Shaping a minibinder for elongation factor P hydroxylase

A tyrosine, with its broad ring and polar tip, stands out in a largely helical patch of elongation factor P hydroxylase from Gammaproteobacteria. That patch is the target of a 74-residue minibinder. Structures and binding changes here all come from computation, and none has been measured.

Target sequence: MNARFLEKTFHDVFFSAYNTVLKGGFEEPFYLAQDPQGISQIQYRYDYPSSALHEVSHWCVAGPQRRQQDDFGYWYAEDGRSLEQQKEFEKFEVQPQAYECLLHWSCGMRFDVSVDNLALPDYDASPFRNAVLQRALELIENGIPERVLAYATALYVNHYQAPAASLLSHLRECHENYCR

Starting binder: MYNVVRLSDGSKIIFAFNEKGSEVVALLFPDDDGKLIAQIFRYNPEEDKQEEKTIEVKNLEEAIKYVLEFLESQ

The tyrosine is the target's Y18, and the binder faces it and the surrounding surface with a sheet of five strands.

Problem: Could you tell me whether F41->Y, on the binder's fourth strand, makes it a weaker binder?

Solution: Not weaker, just about equivalent in the prediction, so the starting design stays. Both rings rest against the target's L149, and the added hydroxyl finds no partner on the target. Nearby, binder I13 loses contact with target A150, at no evident cost.

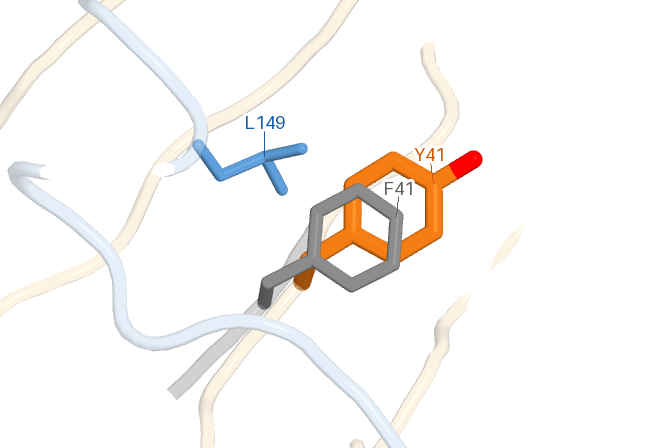
F41->Y beside target L149, with the old side chain gray, the new one orange and target residues blue. The close-ups each come from a single predicted structure, whose polar contacts are dashed; the text follows the consensus of the predictions, so the two can differ.

Problem: What do V5->R, L7->I and Y43->A together do to the strength of the complex?

Solution: They weaken it greatly in the prediction, and the mutant is dropped. On the first strand, binder V5 originally touches target V13, and L7 lies against target A154 and V157. On the fourth, Y43 hydrogen-bonds to target R135 and covers P145. The mutant cannot be placed reliably on the target. A charge at a greasy contact, altered branching or a missing ring could each be responsible.

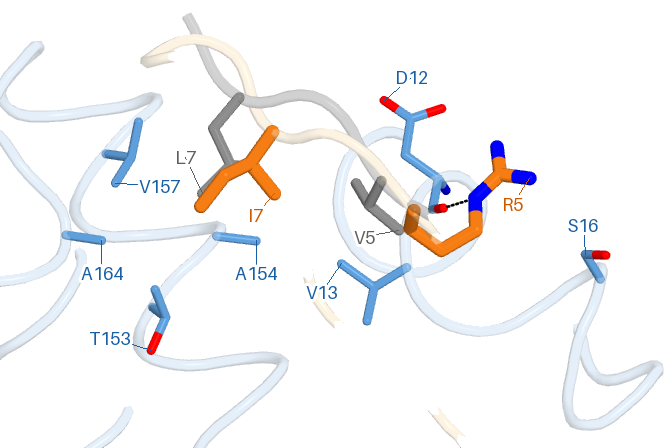
L7->I and V5->R with target D12, V13, S16, T153, A154 and V157.

Problem: Does E23->L, on the third strand, leave binding intact?

Solution: No, it impairs predicted binding and is discarded. Binder E23 hydrogen-bonds to target Y18 and forms salt bridges with R67 and R147. Leucine only leans on target E146, and binder F15 also loses touch with Y18. Those polar links probably outweigh any repulsion between E23 and E146.

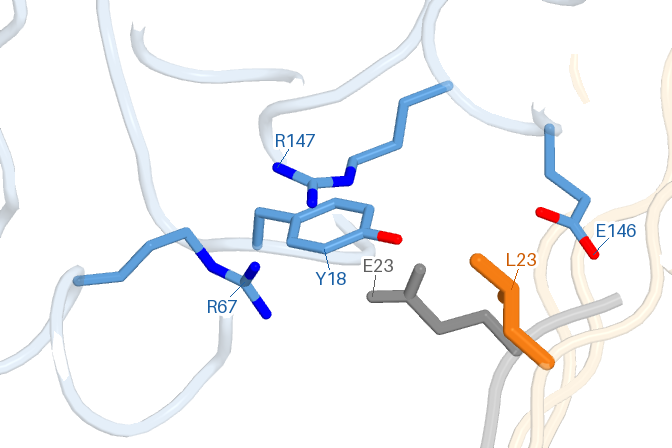
E23->L with target Y18, R67, E146 and R147.

Problem: In which direction do D9->F and F15->A push binding?

Solution: Far downward, as modelled, so neither is kept. Binder D9, in a loop, touches target V157 and P163 and hydrogen-bonds to the backbone of A164. Binder F15, on the second strand, nestles among target F14, Y18, E146, R147 and A150. No dependable complex emerges for the mutant. Phenylalanine cannot make the loop's side-chain hydrogen bond, and alanine cannot fill a ring's space, but the blame cannot be divided.

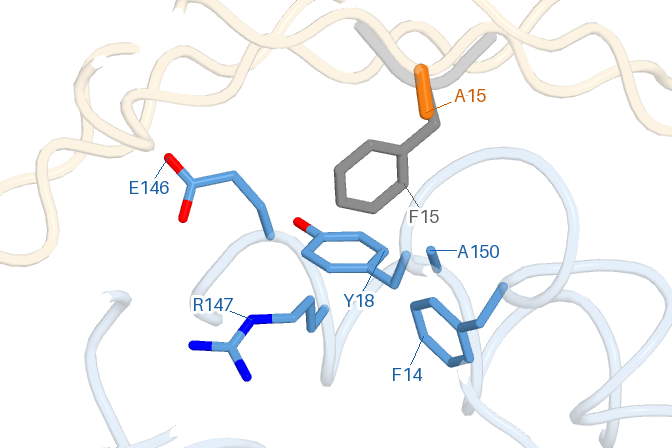
F15->A, laid onto the earlier design's pose, with target F14, Y18, E146, R147 and A150.

Problem: Suppose K12->L, F17->P and L27->I go in together. What happens to binding?

Solution: Predicted binding increases, and this becomes the best design so far. On the second strand, position 12 has no lasting target contact before or after, and proline gives up the contact of binder F17 with target A17. On the third, position 27 trades target T153 for L149 and A150.

The binder also shifts. Its L7 reaches target T153, its I13 reaches V13, and its F15 gains A17 while leaving F14 and A150. The new seating may explain the gain, though no single replacement can be credited.

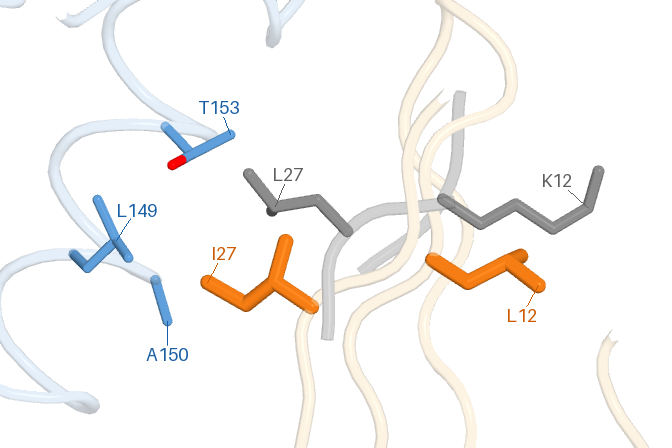
L27->I and K12->L with target L149, A150 and T153.

Problem: How should the mutant with K20->Q and F41->L rank against the best design so far?

Solution: About level in predicted binding, so it is not adopted. Lysine and glutamine at loop position 20 both touch target P64. Binder F41 now lies against target E146, and leucine keeps that contact while adding L149. Binder S22 gains a backbone hydrogen bond to target Y18, while I27 loses A150. Position 41 appears not to require a ring.

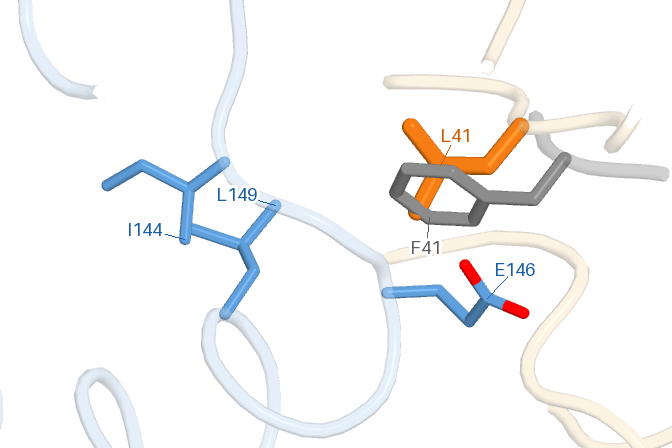
F41->L with target I144, E146 and L149.

Problem: Might F41->S make this a weaker binder?

Solution: Yes, it is predicted to be weaker, and F41 stays. Where the ring presses on target E146, serine only grazes I144, E146 and L149. Neighboring contacts rearrange, and binder V24 loses its backbone hydrogen bond to target Y18. Since tyrosine and leucine are tolerated, this position probably needs nonpolar bulk.

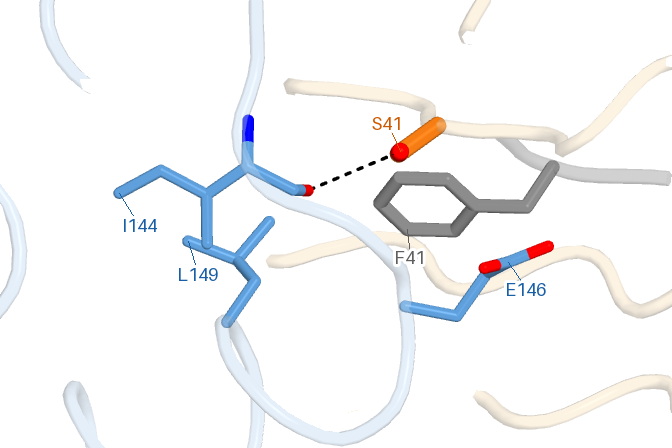
F41->S with target I144, E146 and L149.

Problem: What does I40->L, on the fourth strand, do to the strength of the complex?

Solution: It strengthens the modelled complex and is carried forward. Neither side chain keeps in contact with the target, so the contacts do not explain the gain. Better packing within the binder is one possibility.

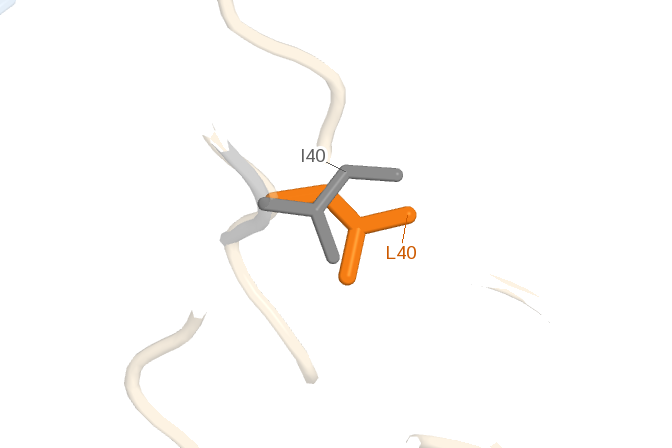
I40->L, with no target residue close enough to be drawn.

Problem: Do I13->L and S22->E leave binding intact?

Solution: Yes, and they greatly improve it in the prediction, giving a new best design so far. On the second strand, position 13 keeps target A150 and exchanges V13 for T153. On the third, glutamate gives up the contact of binder S22 with target A17 and finds no regular partner.

The binder moves again. Its N3 now hydrogen-bonds to the backbone of target D12 and touches V13 and F14, although its E23 loses the salt bridge to R67. A closer fit of the first strand may be the benefit, but the two replacements cannot be judged separately.

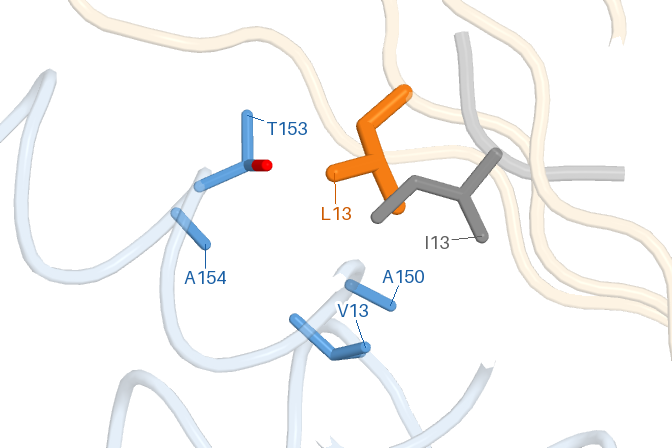
I13->L with target V13, A150, T153 and A154.

Problem: In which direction does V25->A, on the third strand, push binding?

Solution: Steeply downward in the prediction, so V25 stays. The valine sits against target E146 and A150, and with alanine the model finds no convincing arrangement. Because A150 is so small, the binder probably has to supply the bulk that closes this gap. Alanine also favors strands less than valine does.

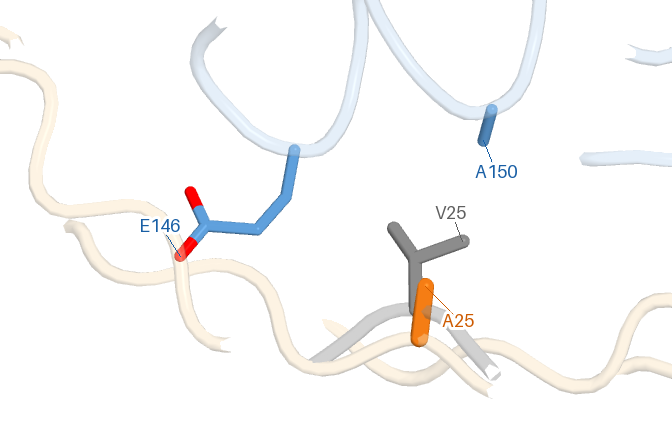
V25->A, laid onto the earlier design's pose, with target E146 and A150.

Problem: If F15->Y is introduced, what happens to binding?

Solution: Predicted binding decreases sharply, and the mutant is set aside. Binder F15 is surrounded by target F14, A17, Y18, E146 and R147, while the tyrosine version has no trustworthy placement. In this setting, the extra hydroxyl may lack room or a hydrogen-bond partner.

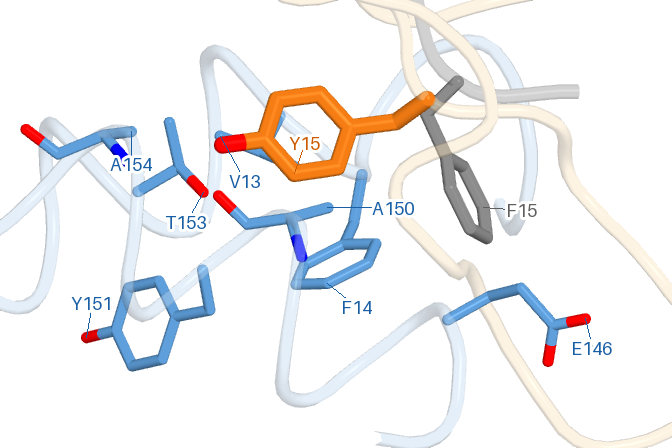
F15->Y, laid onto the earlier design's pose, with target V13, F14, E146, A150, Y151, T153 and A154.

Problem: Where does the mutant with F15->Y, I27->R and K49->A rank against the best design so far?

Solution: Far below it in predicted binding, and it is not kept. Binder I27 by now only brushes target T153 and A164, and K49, on the fifth strand, only skims N142. Again the complex cannot be modelled with confidence. F15->Y alone does as much damage, so this says little about the other two replacements, except that they do not rescue it.

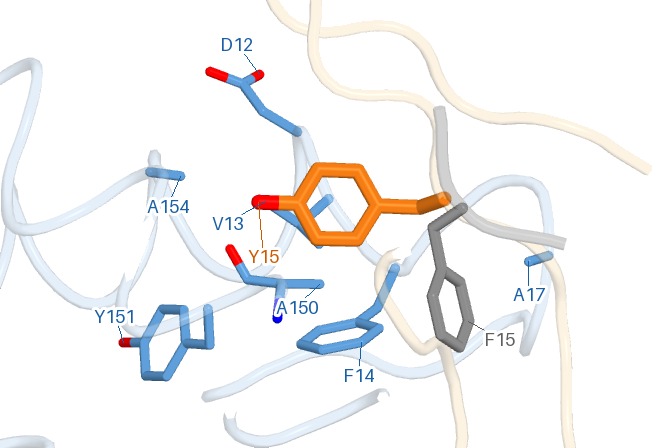
F15->Y, laid onto the earlier design's pose, with target D12, V13, F14, A17, A150, Y151 and A154.

Problem: I wonder, do N3->A, F15->Y and D48->E together make a weaker binder?

Solution: Not weaker, but roughly equivalent as computed, so the best design so far is unchanged. Alanine loses the hydrogen bonds of binder N3 to the backbone of target D12, S16 and A17, keeping only a contact with V13. On the fifth strand, E48 preserves the salt bridge to target R135 without sitting close to the like charge of E138.

This time binder Y15 fits, hydrogen-bonding to target Y18 as E23 loses its own bond there. Binder Y2 also gains a backbone hydrogen bond to target S16. A smaller residue at position 3 may let the sheet settle around the hydroxyl, though D48->E could contribute too.

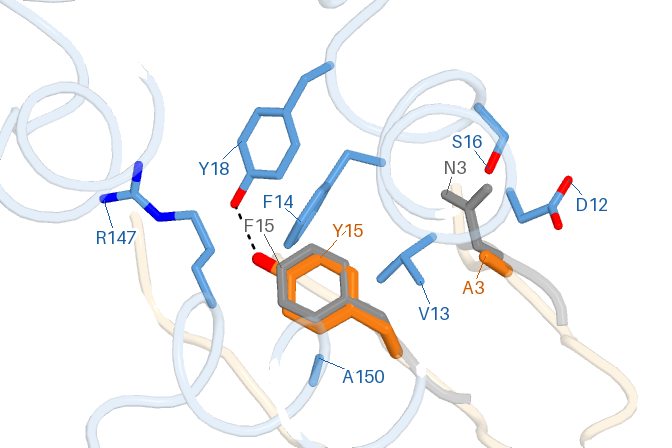
F15->Y and N3->A with target D12, V13, F14, S16, Y18, R147 and A150.

Problem: What does the loop replacement K20->P do to the strength of the complex?

Solution: It weakens the predicted complex severely and is left out. Proline meets target P64 more fully than lysine does. However, binder N3 loses its contacts with target V13 and F14 and its bond to the S16 backbone, despite gaining one to the V13 backbone. Since glutamine is tolerated in an earlier mutant, proline's rigidity may be reshaping the loop and displacing the first strand.

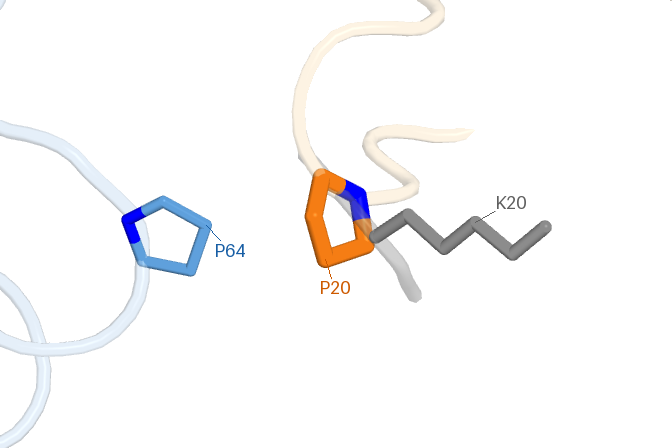
K20->P beside target P64.

Problem: Does N3->E, on the first strand, leave binding intact?

Solution: No, modelled binding suffers, and N3 stays. Glutamate touches target V13 and hydrogen-bonds to S16, but loses the bonds to the backbone of D12 and A17. Binder S8 also loses its close fit against target N158. Unlike asparagine, a charged glutamate cannot donate hydrogen bonds to backbone carbonyls, and unlike alanine, it brings negative charge near D12. Both may count against it.

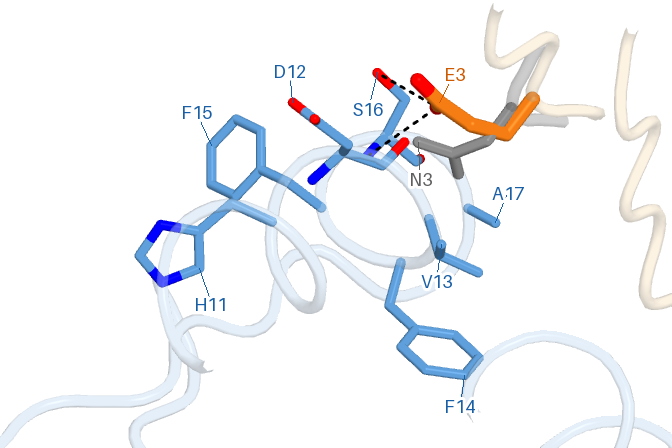
N3->E with target H11, D12, V13, F14, F15, S16 and A17.

The best design overall carries K12->L, I13->L, F17->P, S22->E, L27->I and I40->L. It is predicted to bind far better than the start, with a confidently modelled interface.

Final binder: MYNVVRLSDGSLLIFAPNEKGEEVVAILFPDDDGKLIAQLFRYNPEEDKQEEKTIEVKNLEEAIKYVLEFLESQ

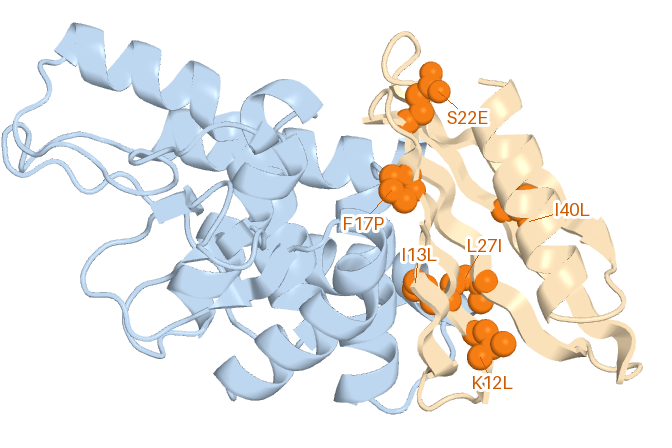
The whole final complex, with the target pale blue, the binder pale orange and the side chains that differ from the start as orange spheres.

For this target, the predictions favor a nonpolar center: binder F15 beside target F14 and Y18, V25 and L13 over A150, and a bulky hydrophobic residue at 41 near L149. Around it, they favor an acidic residue at 23 for target Y18 and R147, and an asparagine at 3 for the backbone from D12 to A17. The final model also sets binder L7, S8 and D9 around target V157, Y43 over P145 and D48 against R135, though none is tested alone. Leucine is favored at 40, away from the contact surface.

The predictions argue against shrinking positions 25 or 41, and against leucine at 23, glutamate at 3 or proline at 20. Tyrosine at 15 is best avoided unless other replacements accommodate it.